Interviewer: How does a helical binder grip a site built mostly from strands and loops, where exposed backbone and small side chains lie among arginines? The target is a fructose-bisphosphate aldolase from a viral metagenome, possibly just one domain of it.

Target sequence: MNYNEACDGISKAAKMAGYVALNIDYHGNIRGPGRYVASAKSPNANNVRVTLASTGSYLNMYREAREYLETI

Starting binder: SRALERIRAIAESLIEEVAAAGDPSYAVPMKELLQLRGYITKLLDGGEAEGLSPEELRGYIFVFKLQIRMLTKEIREVAEDVREAEAAEAAASQ

Designer: It has to pair polar groups while covering the nonpolar patches between them. Here the binder's third helix makes most of the contacts, helped by its second. All structures and binding effects we discuss come from computation, with no experimental measurement behind them.

Interviewer: What does Gln67→Glu do, in the binder's third helix?

Designer: It gives a much poorer predicted binder. Gln67 lies against the target's Val50 and Thr51 and hydrogen-bonds to the Thr51 backbone, whereas the Glu variant cannot be placed reliably. Glutamate has a similar shape, but it lacks the amide hydrogen donor and brings a charge that may be costly to bury.

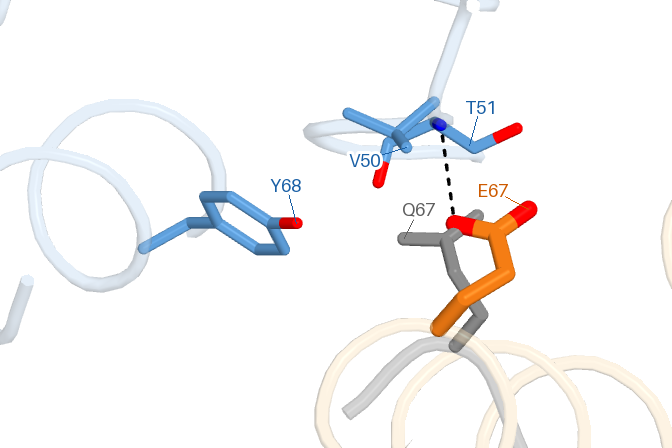
Gln67→Glu beside target Val50, Thr51 and Tyr68, with the old side chain gray, the new one orange and target residues blue. The close-ups each come from a single predicted structure, whose polar contacts are dashed; a bond that most other predictions lack is treated as absent in the text.

Interviewer: And Glu32→Leu in the second helix, with Gly59→Ser in the third?

Designer: The pair is computed to be favorable and becomes the best design so far. Glu32 hydrogen-bonds to target Thr51, while Leu only grazes Thr51 and Ser54. Gly59 hardly reaches target Asn44, but serine's hydroxyl bonds to its backbone. Elsewhere, binder Tyr39, Glu77 and Asp81 gain polar links to the target's Arg49 backbone, Thr55 and Arg35, respectively. Neither edit can take the credit alone.

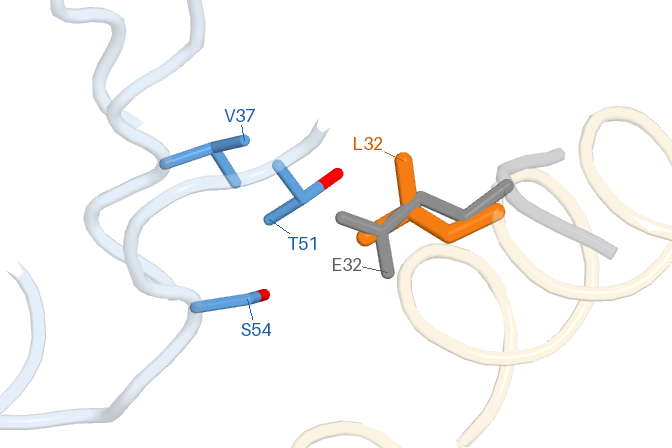
Glu32→Leu with target Val37, Thr51 and Ser54.

Interviewer: What about Gln35→Arg in the binder's second helix?

Designer: It is computed to be neutral, so Gln stays. Neither side chain keeps contact with the target. Binder Tyr39 loses its bond to the target's Arg49 backbone, at no evident cost.

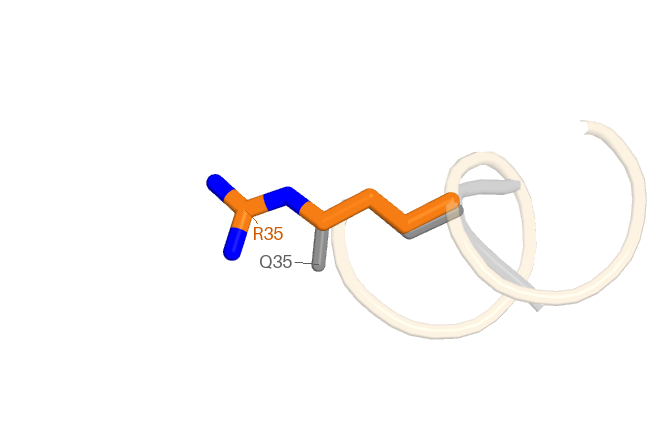
Gln35→Arg, with no target residue near enough to draw.

Interviewer: How does Gln67→Met fare?

Designer: That edit is computed to be strongly unfavorable. Glutamine's contacts with target Val50 and Thr51 give way to an uncertain binding arrangement. Methionine is uncharged and of similar length, which suggests that the amide's backbone hydrogen bond matters beyond filling space.

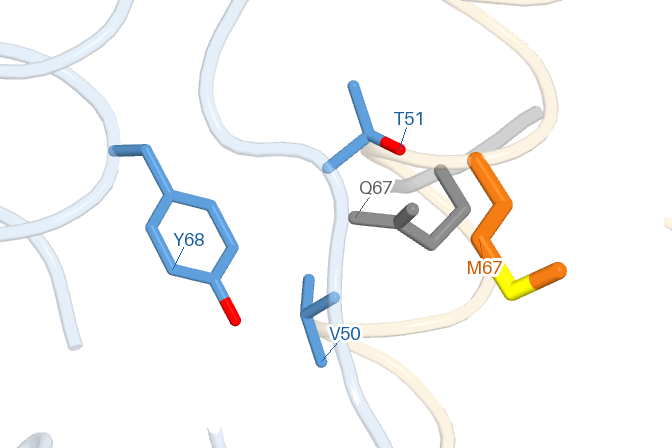
Gln67→Met with target Val50, Thr51 and Tyr68.

Interviewer: Suppose Glu74→Gln comes with Asp81→Ala, both in the third helix?

Designer: The variant is a far poorer predicted binder. Both acids form salt bridges with target Arg35. Gln74 still touches that arginine and bonds to target Ser54, but has no charge to offer. Ala81 loses both the bridge and the contact with target Pro33. Weaker charge pairing is a plausible cause, though the edits' shares are unknown.

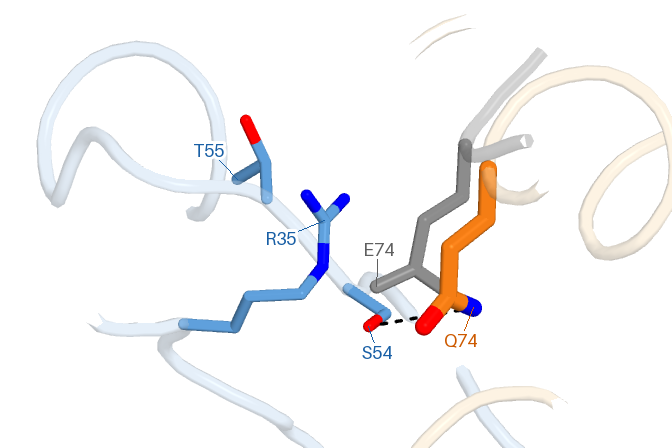
Glu74→Gln with target Arg35, Ser54 and Thr55.

Interviewer: What happens with Tyr39→Thr, in the second helix?

Designer: Predicted binding is about unchanged, and Tyr is kept. Threonine preserves the contact with target Val48 but drops the bond to the Arg49 backbone. Both that bond and the aromatic ring appear dispensable.

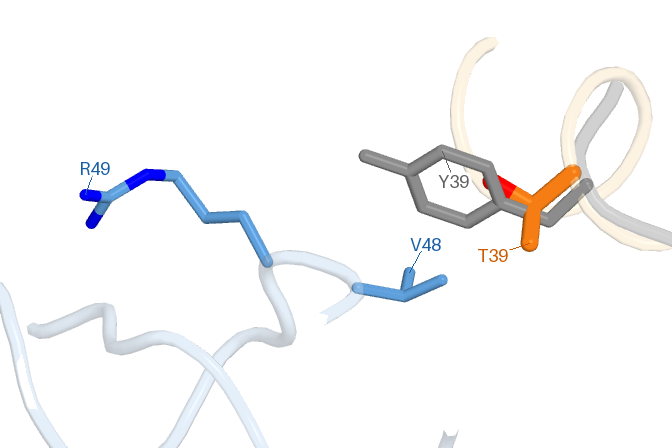
Tyr39→Thr with target Val48 and Arg49.

Interviewer: And Met70→Gln, in the third?

Designer: A much poorer predicted binder results. Met70 spreads across the target's strand at Thr51, Leu52 and Ala53. Glutamine trades that for a hydrogen bond to the Leu52 backbone, which apparently cannot replace the nonpolar cover.

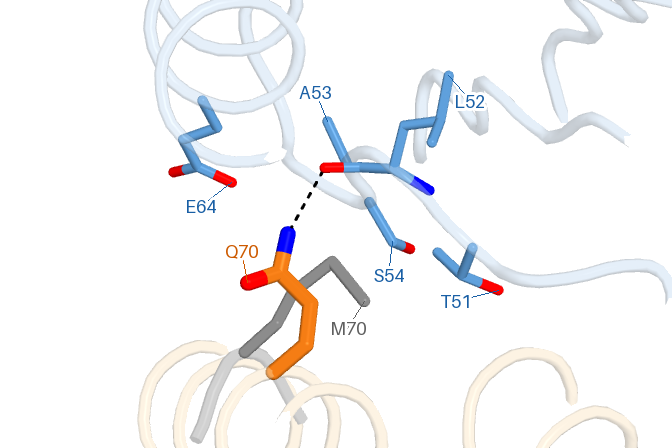
Met70→Gln with target Thr51, Leu52, Ala53, Ser54 and Glu64.

Interviewer: What of Glu74→Gln together with Glu77→Ser?

Designer: Together they are computed to be highly unfavorable. Glu77, in the third helix, forms a salt bridge with target Arg35 and bonds to Thr55 and the Gly56 backbone. Serine manages only a hydrogen bond to Arg35. Gln74 keeps its bond to target Ser54, but its salt bridge goes, as does binder Asp81's. The arginine loses its acidic partners, probably the cost of the combined edits.

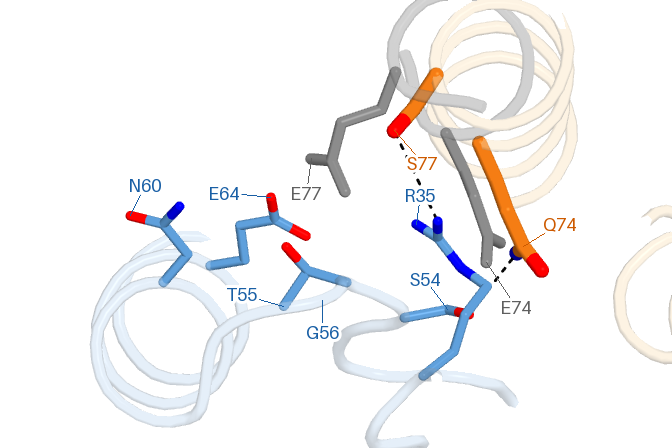
Glu74→Gln and Glu77→Ser with target Arg35, Ser54, Thr55 and Gly56.

Interviewer: How about Glu77→Val with Val82→Ile, farther along that helix?

Designer: This too is a far poorer predicted binder. Val77 merely brushes target Arg35 and cannot make glutamate's polar links. Ile82, like Val82, scarcely reaches target Arg31. The contacts point toward position 77, without isolating it.

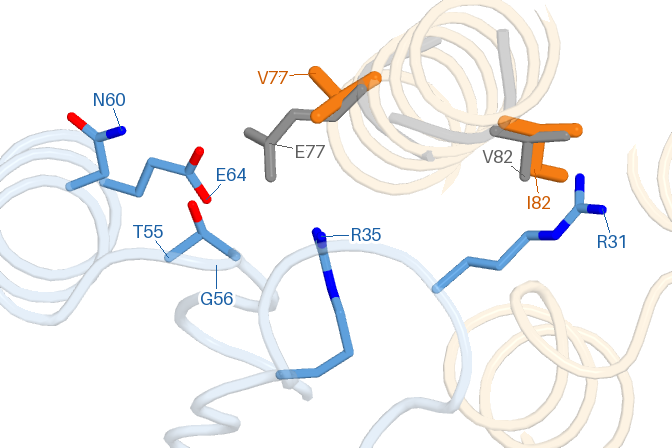
Glu77→Val and Val82→Ile with target Arg31, Arg35, Thr55 and Gly56.

Interviewer: And Glu77→Asp alone?

Designer: It is computed to be unfavorable, though less severely. Aspartate keeps the charge but holds no lasting contact with the target. Being a carbon shorter, it seems unable to reach target Arg35, Thr55 and Gly56. Glutamate is preferred even with the target's like-charged Glu64 nearby.

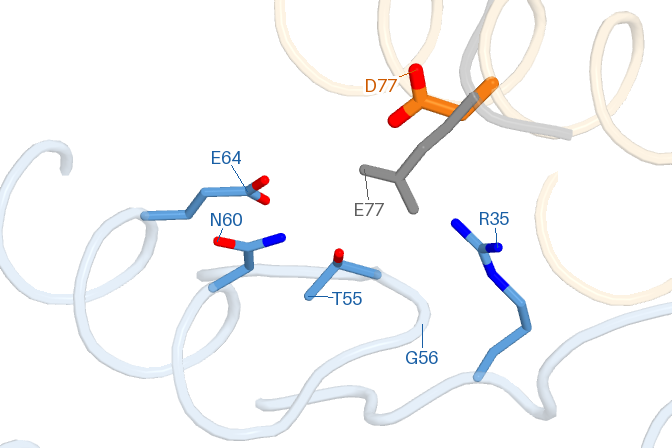
Glu77→Asp with target Arg35, Thr55, Gly56 and Glu64.

Interviewer: What does Lys31→Ser do, in the binder's second helix?

Designer: It makes a better predicted binder, now the best design so far. Neither residue steadily touches the target. Binder Lys73 gains a bond to the target's Ser54 backbone, and Glu74 nestles less against target Arg35. The effect may be indirect, and the contacts leave it unexplained.

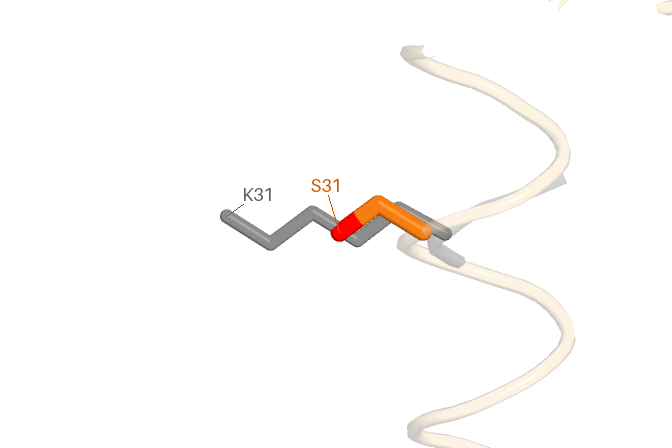
Lys31→Ser, with no target residue within drawing range.

Interviewer: What about Gln67→Arg?

Designer: The edit is computed to be very unfavorable. Where glutamine fits against target Val50 and Thr51, arginine leaves no dependable model of the complex. It can donate hydrogen bonds, but is longer and charged. Taken with Glu and Met, this suggests a need for a neutral amide of glutamine's size.

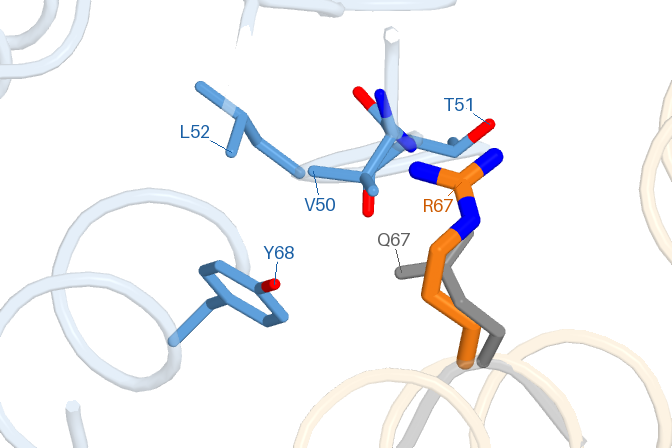
Gln67→Arg, overlaid on the earlier design's pose, with target Val50, Thr51, Leu52 and Tyr68.

Interviewer: And Ala85→Leu, late in the third helix?

Designer: That variant is a much poorer predicted binder. Both residues rest against target Arg31. Despite some added packing elsewhere, binder Glu86 loses its salt bridge to Arg31, Asp81 leaves target Pro33, and Lys73 loses its bond to target Ser54. The extra bulk may shift the helix against this loop.

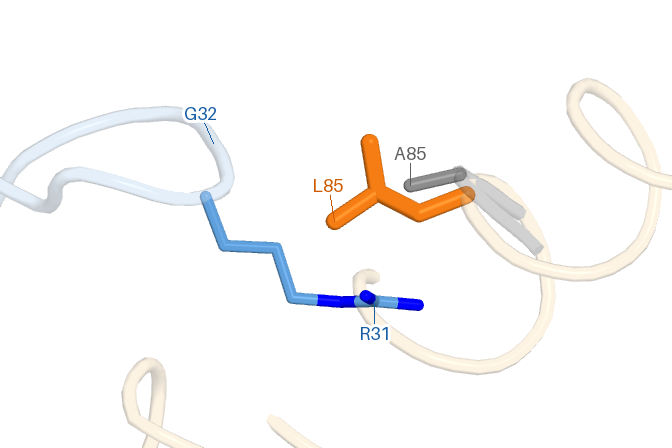
Ala85→Leu with target Arg31 and Gly32.

Interviewer: How does Met70→Arg turn out?

Designer: It is computed to be strongly unfavorable. Methionine sits against target Thr51, while arginine leans on target Tyr68 instead. Binder Lys73 and Glu77 also lose their bonds to target Ser54 and Thr55. As with glutamine, a polar tip seems ill suited to this patch.

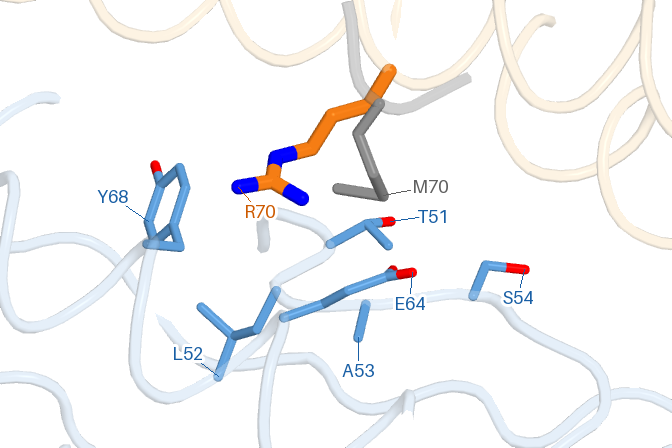
Met70→Arg with target Thr51, Leu52, Ala53, Glu64 and Tyr68.

Interviewer: What about Glu86→Asp, near the end of the third helix?

Designer: The result is a better predicted binder, and it takes over as the best design so far. Either acid forms a salt bridge with target Arg31. The shorter side chain might sacrifice less flexibility in pairing, but the contacts do not explain the gain.

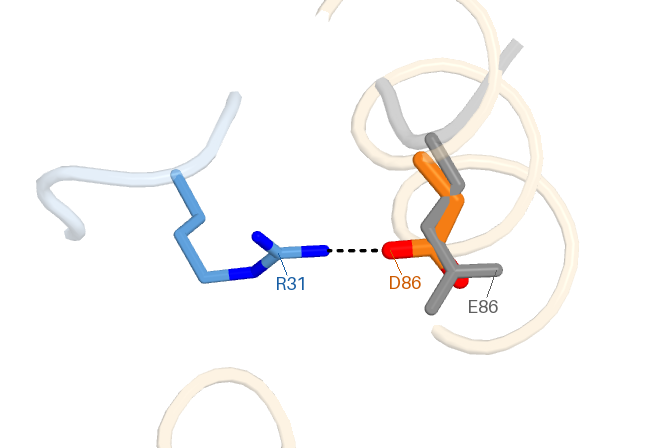
Glu86→Asp with target Arg31.

Interviewer: And Ser13→Ala in the first helix, with Leu32→Asp?

Designer: The combination is computed to be highly unfavorable. Position 13 stays clear of the target either way. Leu32 lightly touches target Val37, Thr51 and Ser54, while Asp hydrogen-bonds to Thr51. Meanwhile, binder Val28 leaves target Arg35, and Lys73 and Glu77 lose their bonds to target Ser54 and Thr55.

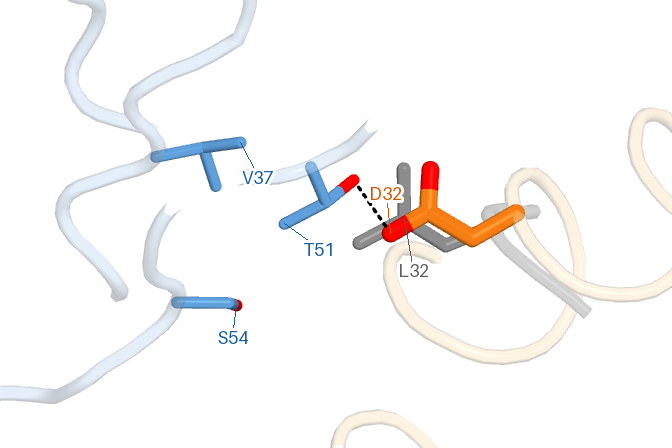
Leu32→Asp in the paired variant, with target Val37, Thr51 and Ser54.

Interviewer: What does Leu32→Asp do by itself?

Designer: Alone it is also a far poorer predicted binder, so the Ser13 edit is not needed for the loss. Asp now just skims target Thr51, and the same Val28 and Lys73 contacts disappear. A short carboxylate may be poorly solvated in this partly nonpolar spot, where leucine carries no such cost.

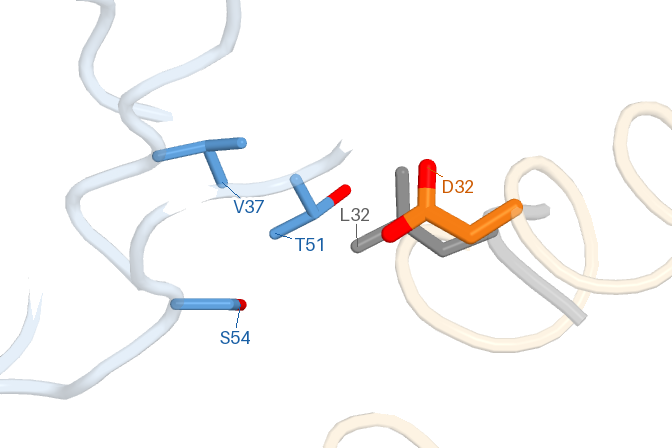
Leu32→Asp alone, with target Val37, Thr51 and Ser54.

Interviewer: How about Ser25→Leu with Val28→Pro, early in the second helix?

Designer: They yield a much poorer predicted binder. Ser25 hydrogen-bonds to target Asn29, whereas Leu simply lies against Asn29 and Gly32. Pro28 keeps valine's contacts with target His27 and Arg35, but lacks a backbone NH and may distort the helix. Either edit could be responsible.

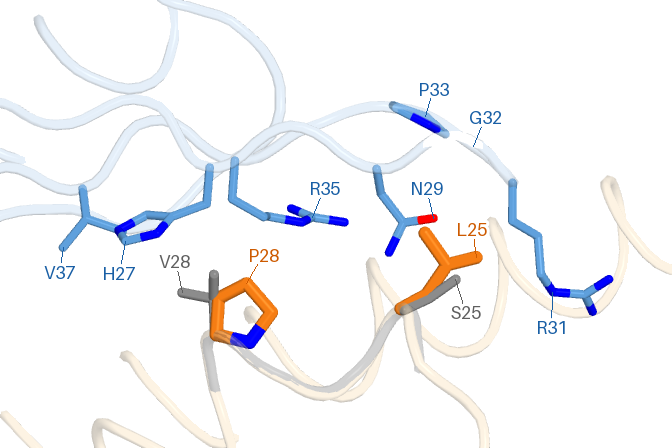
Ser25→Leu and Val28→Pro with target His27, Asn29, Gly32 and Arg35.

Interviewer: And Glu89→Gln, toward the binder's C-terminus?

Designer: It is computed to be neutral, so Glu remains. The salt bridge to target Arg31 fades to a glancing contact. Binder Asp23 and Asp86 also pair with that arginine, which may make this charge redundant.

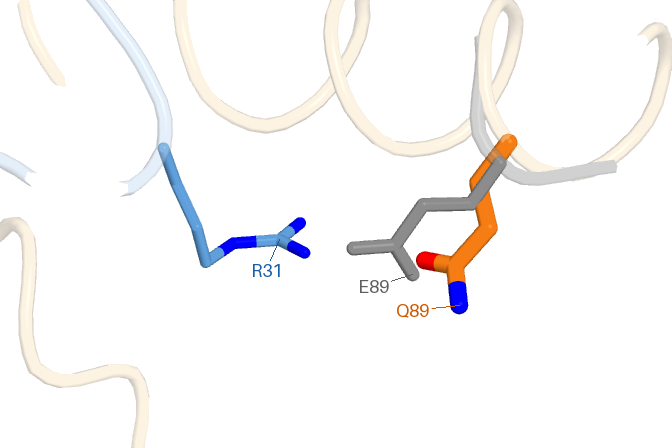
Glu89→Gln with target Arg31.

Interviewer: Which design is best overall?

Designer: The one carrying Lys31→Ser, Glu32→Leu, Gly59→Ser and Glu86→Asp. It is a far better predicted binder than the start, with a confidently modelled interface.

Final binder: SRALERIRAIAESLIEEVAAAGDPSYAVPMSLLLQLRGYITKLLDGGEAEGLSPEELRSYIFVFKLQIRMLTKEIREVAEDVREADAAEAAASQ

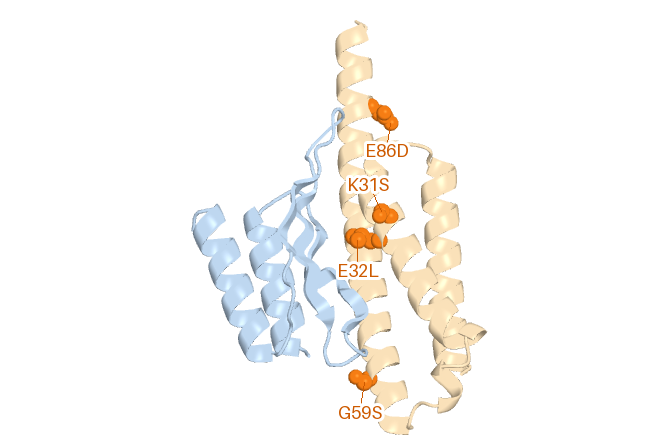
The final complex, with the target pale blue, the binder pale orange and side chains that differ from the start as orange spheres.

Interviewer: So what does this target want from a binder?

Designer: The predictions favor a helix along the target's strand, with Gln67 bonding to the backbone of target Thr51 and nonpolar Met70 covering the adjoining surface. They favor acids around target Arg35: Glu77 for its reach, and Glu74 and Asp81, though those two are only altered in paired edits. Near target Arg31, they prefer a small Ala85 and a short acid at 86. Ser31 is favored for unclear reasons, and Leu32 with Ser59 as a pair, while binder positions 35, 39 and 89 tolerate the edits tried.

They argue against replacing Gln67, putting a polar side chain at 70, stripping acids from around target Arg35, adding bulk at 85, placing Asp at 32, or combining Leu25 with Pro28.